The starting design was an antibody Fv directed at a sensor of an ECF-type sigma factor from Cytophagales.

Target sequence: MAQNRQASRERIETAKIGFITNRLNLTSEQASTFWPVYNAYEDKKQQIRQSLRKLKSANTALTAPDDALMNNLKELMSLKQQEVDLEKEYLTKFLKVINPRQLTELYKTEQDFREELLKTLRERRTSPRNPN

Starting heavy chain (HC) and light chain (LC): VH: EVQLQESGPSLVKPSQTLSLTCSVTGDSITFDIWNWIRKFPGNKLEYMGYIFLSGLINYNPSLKSRISITRDTSKNQYYLQLNSVTTEDTATYYCARGGYTPGLEYWGQGTTLTVSS VL: DVLMTQTPLSLPVSLGDQASISCRSSQSLYHSKLGNVLEWYLQKPGQSPKLLIYKASNRASGVPDRFSGSGSGTDFTLKISRVEAEDLGVYYCFQGLHFPYTFGAGTKLELK

The predicted pose of the binder on its target:
């Protein structure tokens, strides 16, 4: 049911926010300045990932002309560069609102969340209810 | 409809390990927050901890050396283990699903545990 | 740990009265993304706690509109506009922002 999937995604997202808050041991003052920076970072990161998905879904099969393939390769490199530029920009912005120990913990927390989500998805694949 | 049910012993001796099971029906435990809460004699509630996904766990620091929360998605169950119990661990234990938005929506019926020699 | 102070601890009422319960936290419960992470629960004898209010003012599904929550930061209030017999029991406030999460001591709503 579409409402159940949306409710589950919202709980996962809010649980991640709570988990980050607790792991970084953010003060109330830090939280008020940190979360706007984090939200802007996540928004920009998602935009780049959306562009990557659009590039892949353009169905650029090897039957396409060489010019089209070359344009896709150039765009791929540009998107990879944008990812690096984003990380450099936000390293500076995060350090204005949290300390380096907290920022290291943020990166480790993001990695832990990703790894646990992947483990959970593997466990789901042993269920007959995996939708695709 | 989502339902939770606690099971386990009603009596445990001091220094032993308490082990409780929460059985969940009506939805998968794969993607939500799964909590343990207890109520002491005198009606005081204590939040014990949660498991989110397979390994994102928080324990109340007052219990940190004694508590373990795990899950088994193939059985759709999650578990509480509390080591080295004392009479101060006598309580009704609840499992609950949720947190944040909208909060702890679904609770088990509770299981009363007495720690006594 | 965040201390949650409820007042009063016992609230005798007649059916049809308005009831008001206060909850004060020792730290702000406001989070810029999560809002005020303050919840109200009712526990009737022999039953599990039931969620009434989340984010300080949002009624949970199936909760009658005679229940309303208000407040922000450290000061919160639950109001019942017309108490019914089914509303009797112990009310708890709960903060879910600062781990470990904590409950208030409870307010027993009972008949005079």
């Amino acid at each position: 049911m579409a409402q159940n999937r949306q409710a589950s995604r919202e709980r996962i997202e809010t649980a991640k926010i709570g988990f980050i808050t607790n792991r970084l041991n953010l003060t109330s003052e830090q939280a008020s300045t940190f979360w706007p920076v984090y939200n802007a970072y996540e928004d920009k990161k998602q935009q780049i990932r959306q562009s990557l998905r659009k590039l892949k879904s353009a169905n650029t099969a090897l039957t396409a002309p060489d010019d089209a393939l070359m344009n896709n390769l150039k765009e791929l490199m540009s998107l990879k560069q944008q990812e690096v530029d984003l990380e450099k920009e936000y390293l500076t912005k995060f350090l204005k609102v949290i300390n380096p120990r907290q920022l290291t913990e943020l990166y480790k927390t993001e990695q832990d969340f990703r790894e646990e989500l992947l483990k959970t998805l593997r466990e789901r694949r042993t269920s007959p209810r995996n939708p695709n | 409809e989502v339902q939770l049910q606690e099971s386990g012993p009603s009596l445990v001796k001091p220094s032993q390990t308490l082990s409780l099971t929460c059985s969940v029906t009506g939805d998968s435990i794969t993607f939500d927050i799964w909590n343990w809460i207890r109520k002491f004699p005198g009606n005081k509630l204590e939040y014990m901890g949660y498991i989110f996904l397979s390994g994102l766990i928080n324990y109340n620091p007052s219990l940190k050396s004694r508590i373990s929360i795990t899950r088994d998605t193939s059985k759709n169950q999650y578990y509480l283990q509390l080591n080295s119990v004392t009479t101060e661990d006598t309580a009704t234990y609840y499992c609950a699903r949720g947190g944040y938005t909208p909060g702890l929506e679904y609770w088990g019926q509770g299981t009363t545990l007495t720690v006594s020699s | 740990d965040v201390l949650m102070t409820q007042t009063p601890l016992s609230l005798p009422v007649s059916l049809g009265d308005q009831a008001s319960i206060s909850c004060r936290s020792s730290q702000s419960l406001y989070h810029s993304k999560l809002g005020n992470v303050l919840e109200w629960y009712l526990q009737k004898p022999g039953q599990s706690p039931k969620l009434l209010i989340y984010k300080a003012s949002n009624r949970a599904s199936g909760v009658p509109d005679r229940f309303s929550g208000s407040g922000s930061g450290t000061d919160f209030t639950l109001k019942i506009s017309r108490v019914e017999a089914e509303d009797l029991g112990v009310y708890y406030c709960f903060q879910g922002l600062h781990f470990p999460y904590t409950f208030g001591a409870g307010t027993k709503l009972e008949l005079k």

Numbering runs sequentially along each chain. Every structure and effect described here was computed, and none rests on a binding measurement.

The Fv sat against a largely helical surface, held mostly by its heavy chain. HC F52, L53 and L56 covered a patch that included target I12, A15, F19, F113 and L117. HC S54 and the backbone of HC G55 hydrogen-bonded to target E116. HC D32 formed a salt bridge with target R11, which also lay near the like-charged HC R97. LC L34 and F99 rested against target T14 and N22, respectively.

## Variant 1

HC G55R and Y100R left the modelled interaction essentially unchanged. HC R55 exchanged a backbone hydrogen bond for salt bridges with target D112, E115 and E116, while HC R100 kept the tyrosine's contact with target T14. The new charge pairs may only have repaid the cost of displacing water. The starting design remained the current lead.

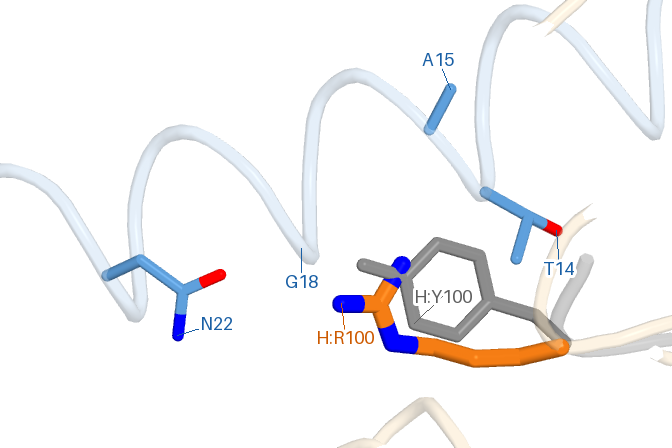
HC Y100R near target T14, A15, G18 and N22, with the old side chain gray, the new one orange and target residues blue. These views use one predicted model apiece and draw its polar contacts as dashes; the description keeps to bonds found in a majority of the models.

## Variant 2

With HC G99S and LC K33V, the modelled interaction became much weaker. Neither original residue had a steady target contact, and the variant could not be placed reliably, so contacts offer no explanation.

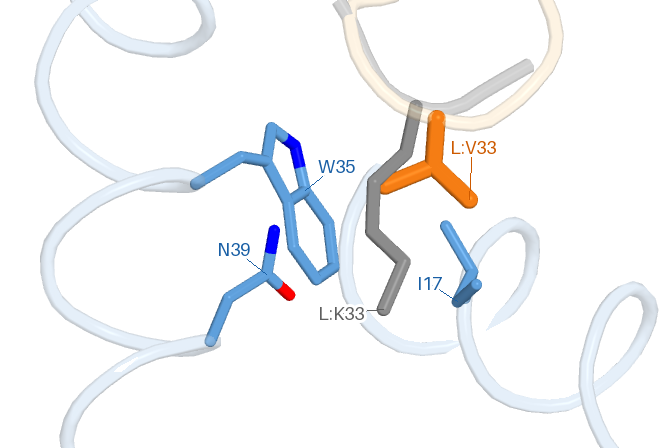
LC K33V, laid onto the earlier pose, near target I17, W35 and N39.

## Variant 3

HC T30Y and L56K, together with LC F99T and Y101L, greatly weakened the modelled interaction. No dependable pose emerged. Putting a charge where HC L56 had met target F19 and F113 was a plausible cause, as was removing the LC F99 ring from target N22.

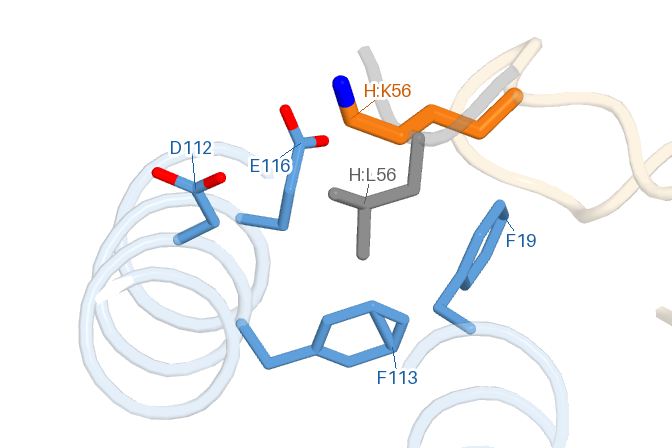
HC L56K near target F19, D112, F113 and E116.

## Variant 4

HC S54A with LC H31L and L34G gave a weaker modelled interaction and an uncertain pose. The substitutions removed the hydroxyl that bonded to target E116, a histidine grazing target I17 and the leucine against target T14. Their effects could not be separated.

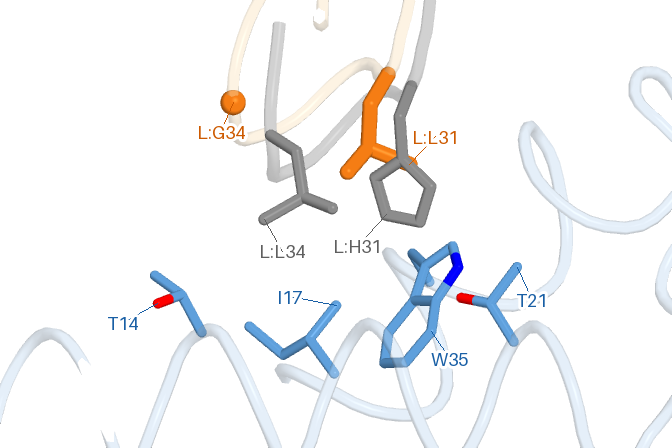
LC H31L and L34G, laid onto the earlier pose, near target T14, I17, T21 and W35.

## Variant 5

After HC D32F, Y50W and F52M, the modelled interaction was far weaker, with no settled pose. The variant gave up both the salt bridge to target R11 and the ring lying against target I12, A15 and F113. The larger tryptophan may also have crowded target F19.

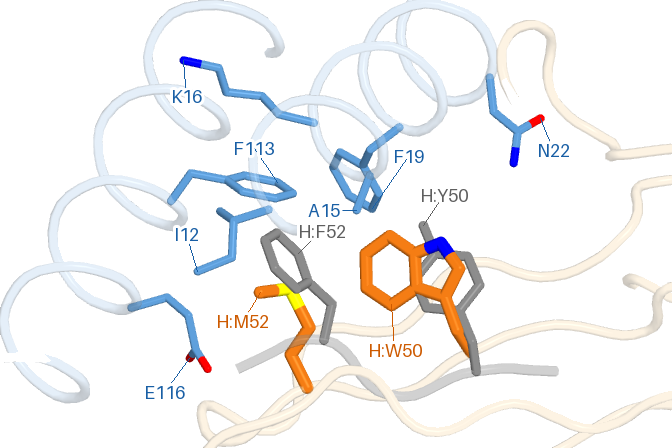
HC F52M and Y50W near target I12, A15, F19, N22 and F113.

## Variant 6

HC I57T and G99A also weakened the modelled interaction sharply, leaving its geometry unresolved. HC I57 had only brushed target F19, and HC G99 had no steady contact. Together with variant 2, this suggested that CDR-H3 needed glycine's small size or backbone freedom here.

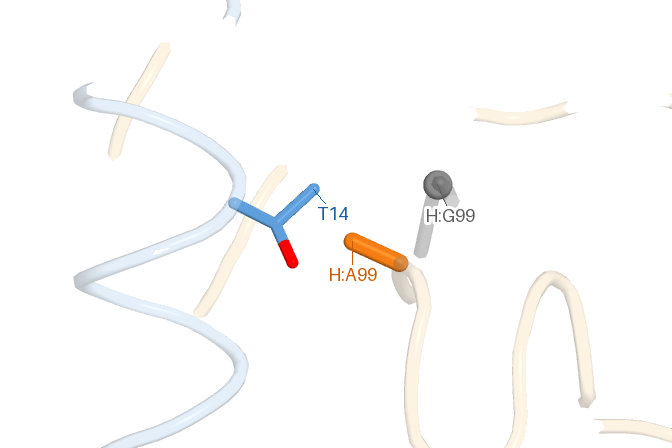
HC G99A near target T14.

## Variant 7

HC G55E and Y100D, combined with LC H31N and K33R, made little difference to the modelled interaction. LC R33 gained salt bridges with target E13 and D43, but HC E55 brought a like charge close to target E116. HC D100 left target T14 and made a backbone hydrogen bond to target N4, while LC N31 remained marginal. Gains and losses may have cancelled.

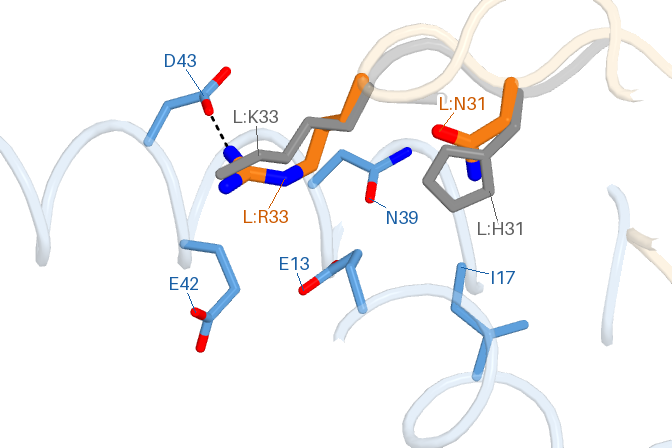
LC K33R and H31N near target E13, I17, N39 and D43, with the old binder laid onto the new pose.

## Variant 8

The modelled interaction became much weaker with HC G99S and LC K33R and Y101G. None of the replaced residues had held the target steadily, and no reliable pose was found. Since variant 7 had accommodated LC R33, suspicion fell on HC G99S again, or on the loss of the tyrosine.

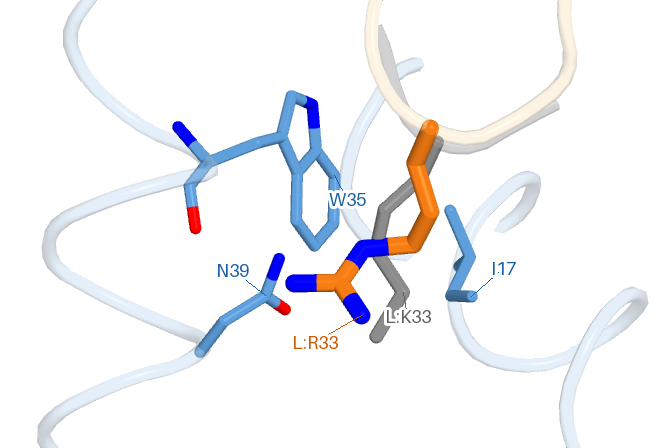
LC K33R, laid onto the earlier pose, near target I17, W35 and N39.

## Variant 9

HC T30Y and LC K33Q made the modelled interaction much stronger. Where threonine had just reached target T120, HC Y30 lay along target T120, E123 and R124 and hydrogen-bonded to target S127. LC Q33 settled against target I17 and W35 and bonded to target N39, where lysine had made no steady contact. LC Y101 also gained a hydrogen bond to target N22.

Both new side chains offered surface for packing and a neutral polar tip, which probably suited these mixed surfaces, although their shares of the gain were unknown. This variant became the current lead.

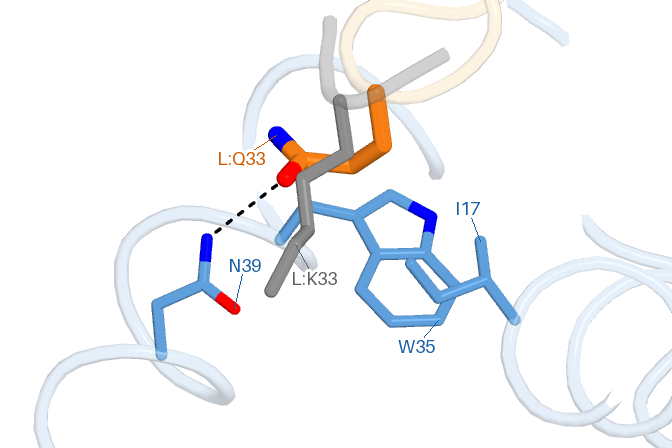
LC K33Q near target I17, W35 and N39.

## Variant 10

Relative to the new lead, HC Y30R, D32P and S54V weakened the modelled interaction. Of the tyrosine's partners, HC R30 kept only target T120. HC P32 still touched target R11 but could not pair with its charge. Added contact between HC V54 and target K119 apparently did not compensate.

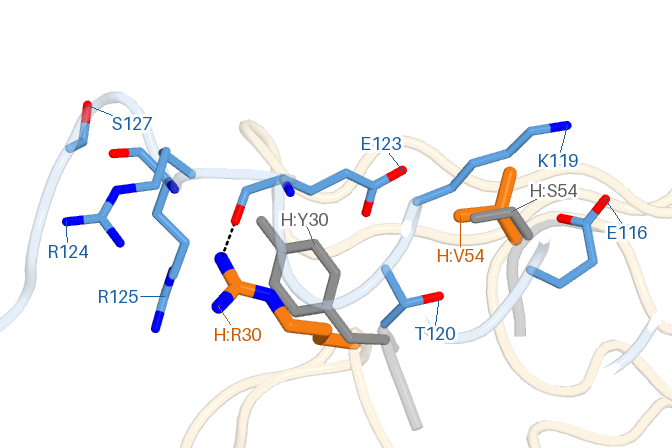
HC Y30R and S54V near target K119, T120, E123, R124 and S127.

## Variant 11

HC Y30S and S54R likewise produced a weaker modelled interaction. The short serine retained only target R124, and HC R54 lost the backbone bond to target T120 while merely skimming its surroundings. The result again fitted a need for a large ring at HC position 30.

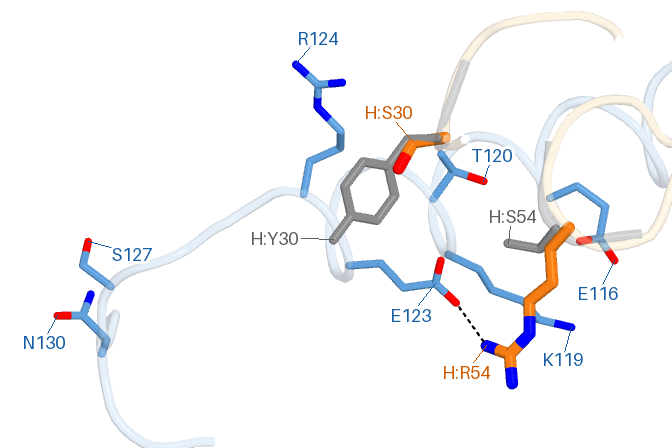
HC S54R and Y30S near target E116, T120, E123, R124 and S127.

## Variant 12

With HC I33Q and R97E and LC S61T and L97F, the modelled interaction grew stronger. HC E97 removed the like charge beside target R11, though it formed no salt bridge. LC F97 fitted against target T21, T27 and S28, where leucine had only grazed the surface, and CDR-L1 gained hydrogen bonds to target S28 and A31.

HC Q33 loosened the contact with target A15, and LC T61 stayed clear of the target. Relieved repulsion and the broader ring were thus the likeliest contributors. All these substitutions entered the current lead.

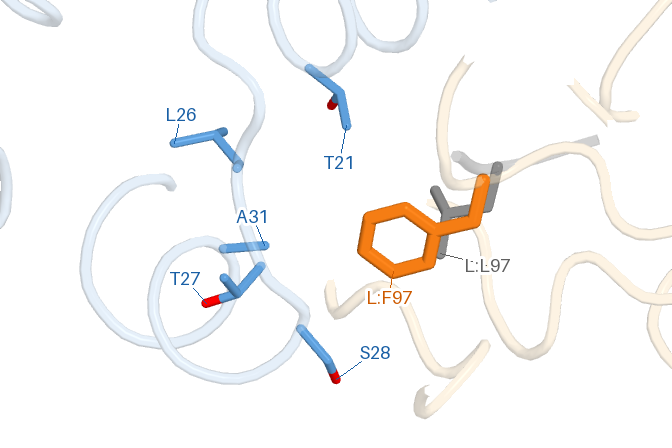
LC L97F near target T21, T27, S28 and A31.

## Variant 13

HC D27W and F52L with LC Q33L and F99S left the modelled interaction far weaker and the pose in doubt. HC D27 had lacked a steady contact, but the rings of HC F52 and LC F99 were removed, along with the amide that bonded to target N39. Each ring had also been replaced in an earlier, much weaker variant.

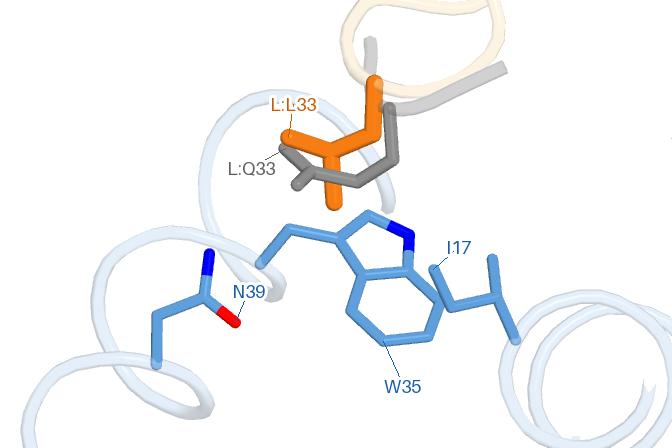
LC Q33L near target I17, W35 and N39.

## Variant 14

HC Q33I and S54G plus LC S32I strengthened the modelled interaction. The restored HC I33 again fitted against target A15. LC I32 traded a hydrogen bond to the backbone of target A31 for contact with target W35, a natural partner for a nonpolar side chain.

HC G54 gave up its contact with target K119 and its bond to target T120. Elsewhere, LC Q33 lost its bond to target N39 and HC N58 gained one to target R23. Nonpolar packing seemed to outweigh the lost bonds, and this variant became the current lead.

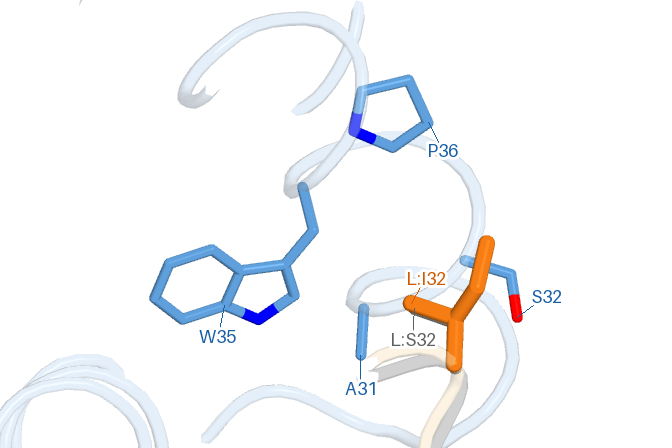
LC S32I near target A31, S32, W35 and P36.

## Variant 15

HC G55R and LC Y30F left the modelled interaction about as strong as before. As in variant 1, the arginine paired with target D112, E115 and E116, but HC N58 lost its bond to target R23 and HC R71 its salt bridge with target E123. LC F30 kept the backbone bond to target S28, which required no hydroxyl. The lead was retained.

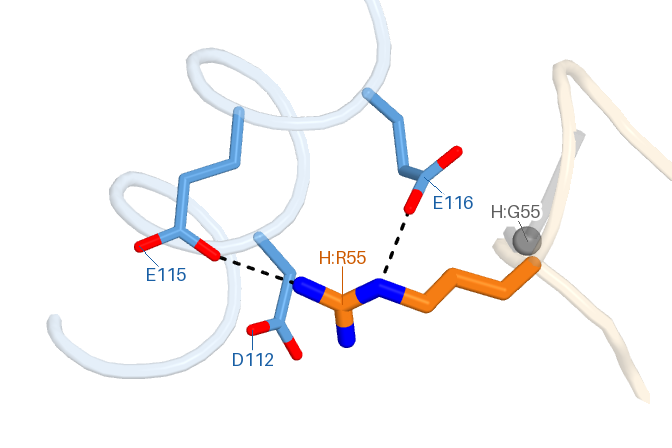
HC G55R near target D112, E115 and E116.

## Variant 16

HC Y50K and LC Y30S made the modelled interaction weaker. Both residues kept their partners, target F19 and N22 for the first and target S28 for the second, so the contacts explained little, although HC N58 lost its bond to target R23. Lysine may have suited the nonpolar target F19 less well than a ring.

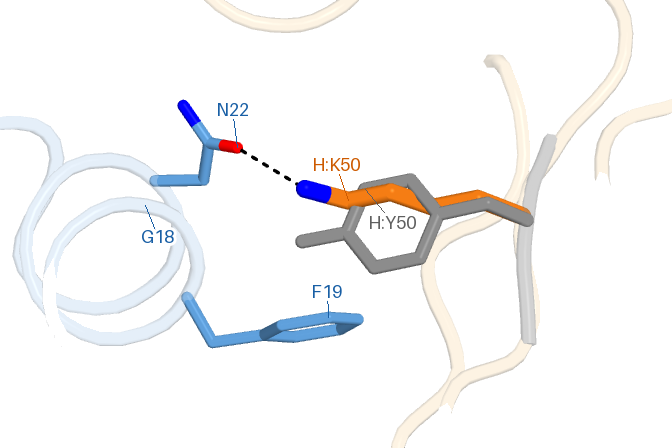
HC Y50K near target G18, F19 and N22.

## Variant 17

A much weaker modelled interaction followed HC Y30S, E97R and Y100D. HC S30 lost all the tyrosine's steady contacts, HC R97 restored the like charge near target R11, and HC D100 came away from target T14 and G18. The pose shifted as well, plausibly through the combined losses.

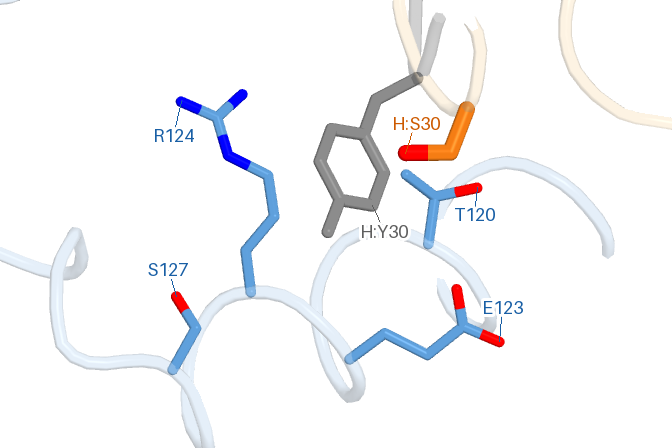
HC Y30S near target T120, E123, R124 and S127.

## What the predictions favor

Variant 14 was the best design overall, with a confidently modelled interface and a far stronger predicted interaction than the start. It carried HC T30Y, S54G and R97E and LC S32I, K33Q, S61T and L97F.

Its sequence: VH: EVQLQESGPSLVKPSQTLSLTCSVTGDSIYFDIWNWIRKFPGNKLEYMGYIFLGGLINYNPSLKSRISITRDTSKNQYYLQLNSVTTEDTATYYCAEGGYTPGLEYWGQGTTLTVSS VL: DVLMTQTPLSLPVSLGDQASISCRSSQSLYHIQLGNVLEWYLQKPGQSPKLLIYKASNRATGVPDRFSGSGSGTDFTLKISRVEAEDLGVYYCFQGFHFPYTFGAGTKLELK

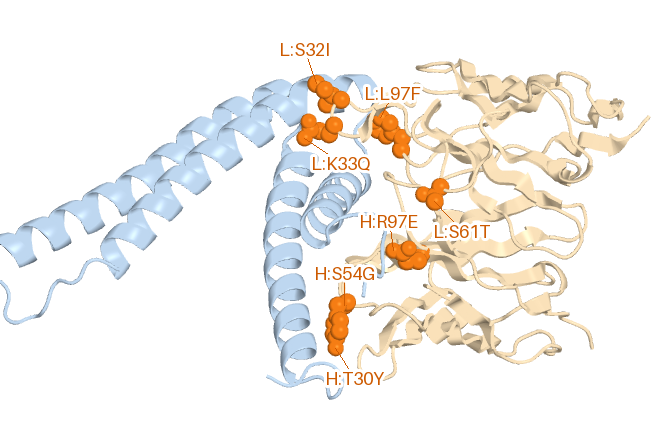
The final complex, with the target pale blue, the binder pale orange and side chains that differ from the start as orange spheres.

Substitutions always came in groups, so preferences at single positions are inferences. The predictions favor an aromatic and aliphatic core of HC F31, I33, Y50, F52, L53 and L56 over target I12, A15, F19, F113 and L117. Beside it, they favor tyrosine at HC 30 along target T120 to S127, and an acid at HC 32 paired with target R11.

On the light chain, they favor isoleucine at LC 32 and glutamine at LC 33 against target W35. Aromatic rings suit LC 97, near target T21 to S28, and LC 99 and 101, at target N22.

They argue against a positive charge at HC 97, lysine at HC 50 or 56, any side chain at HC 99, and loss of the interface rings at HC 30 and 52 or LC 99 and 101. Extra salt bridges to target D112, E115 and E116 brought no net predicted gain, whereas the improved designs added packing, mostly through uncharged side chains.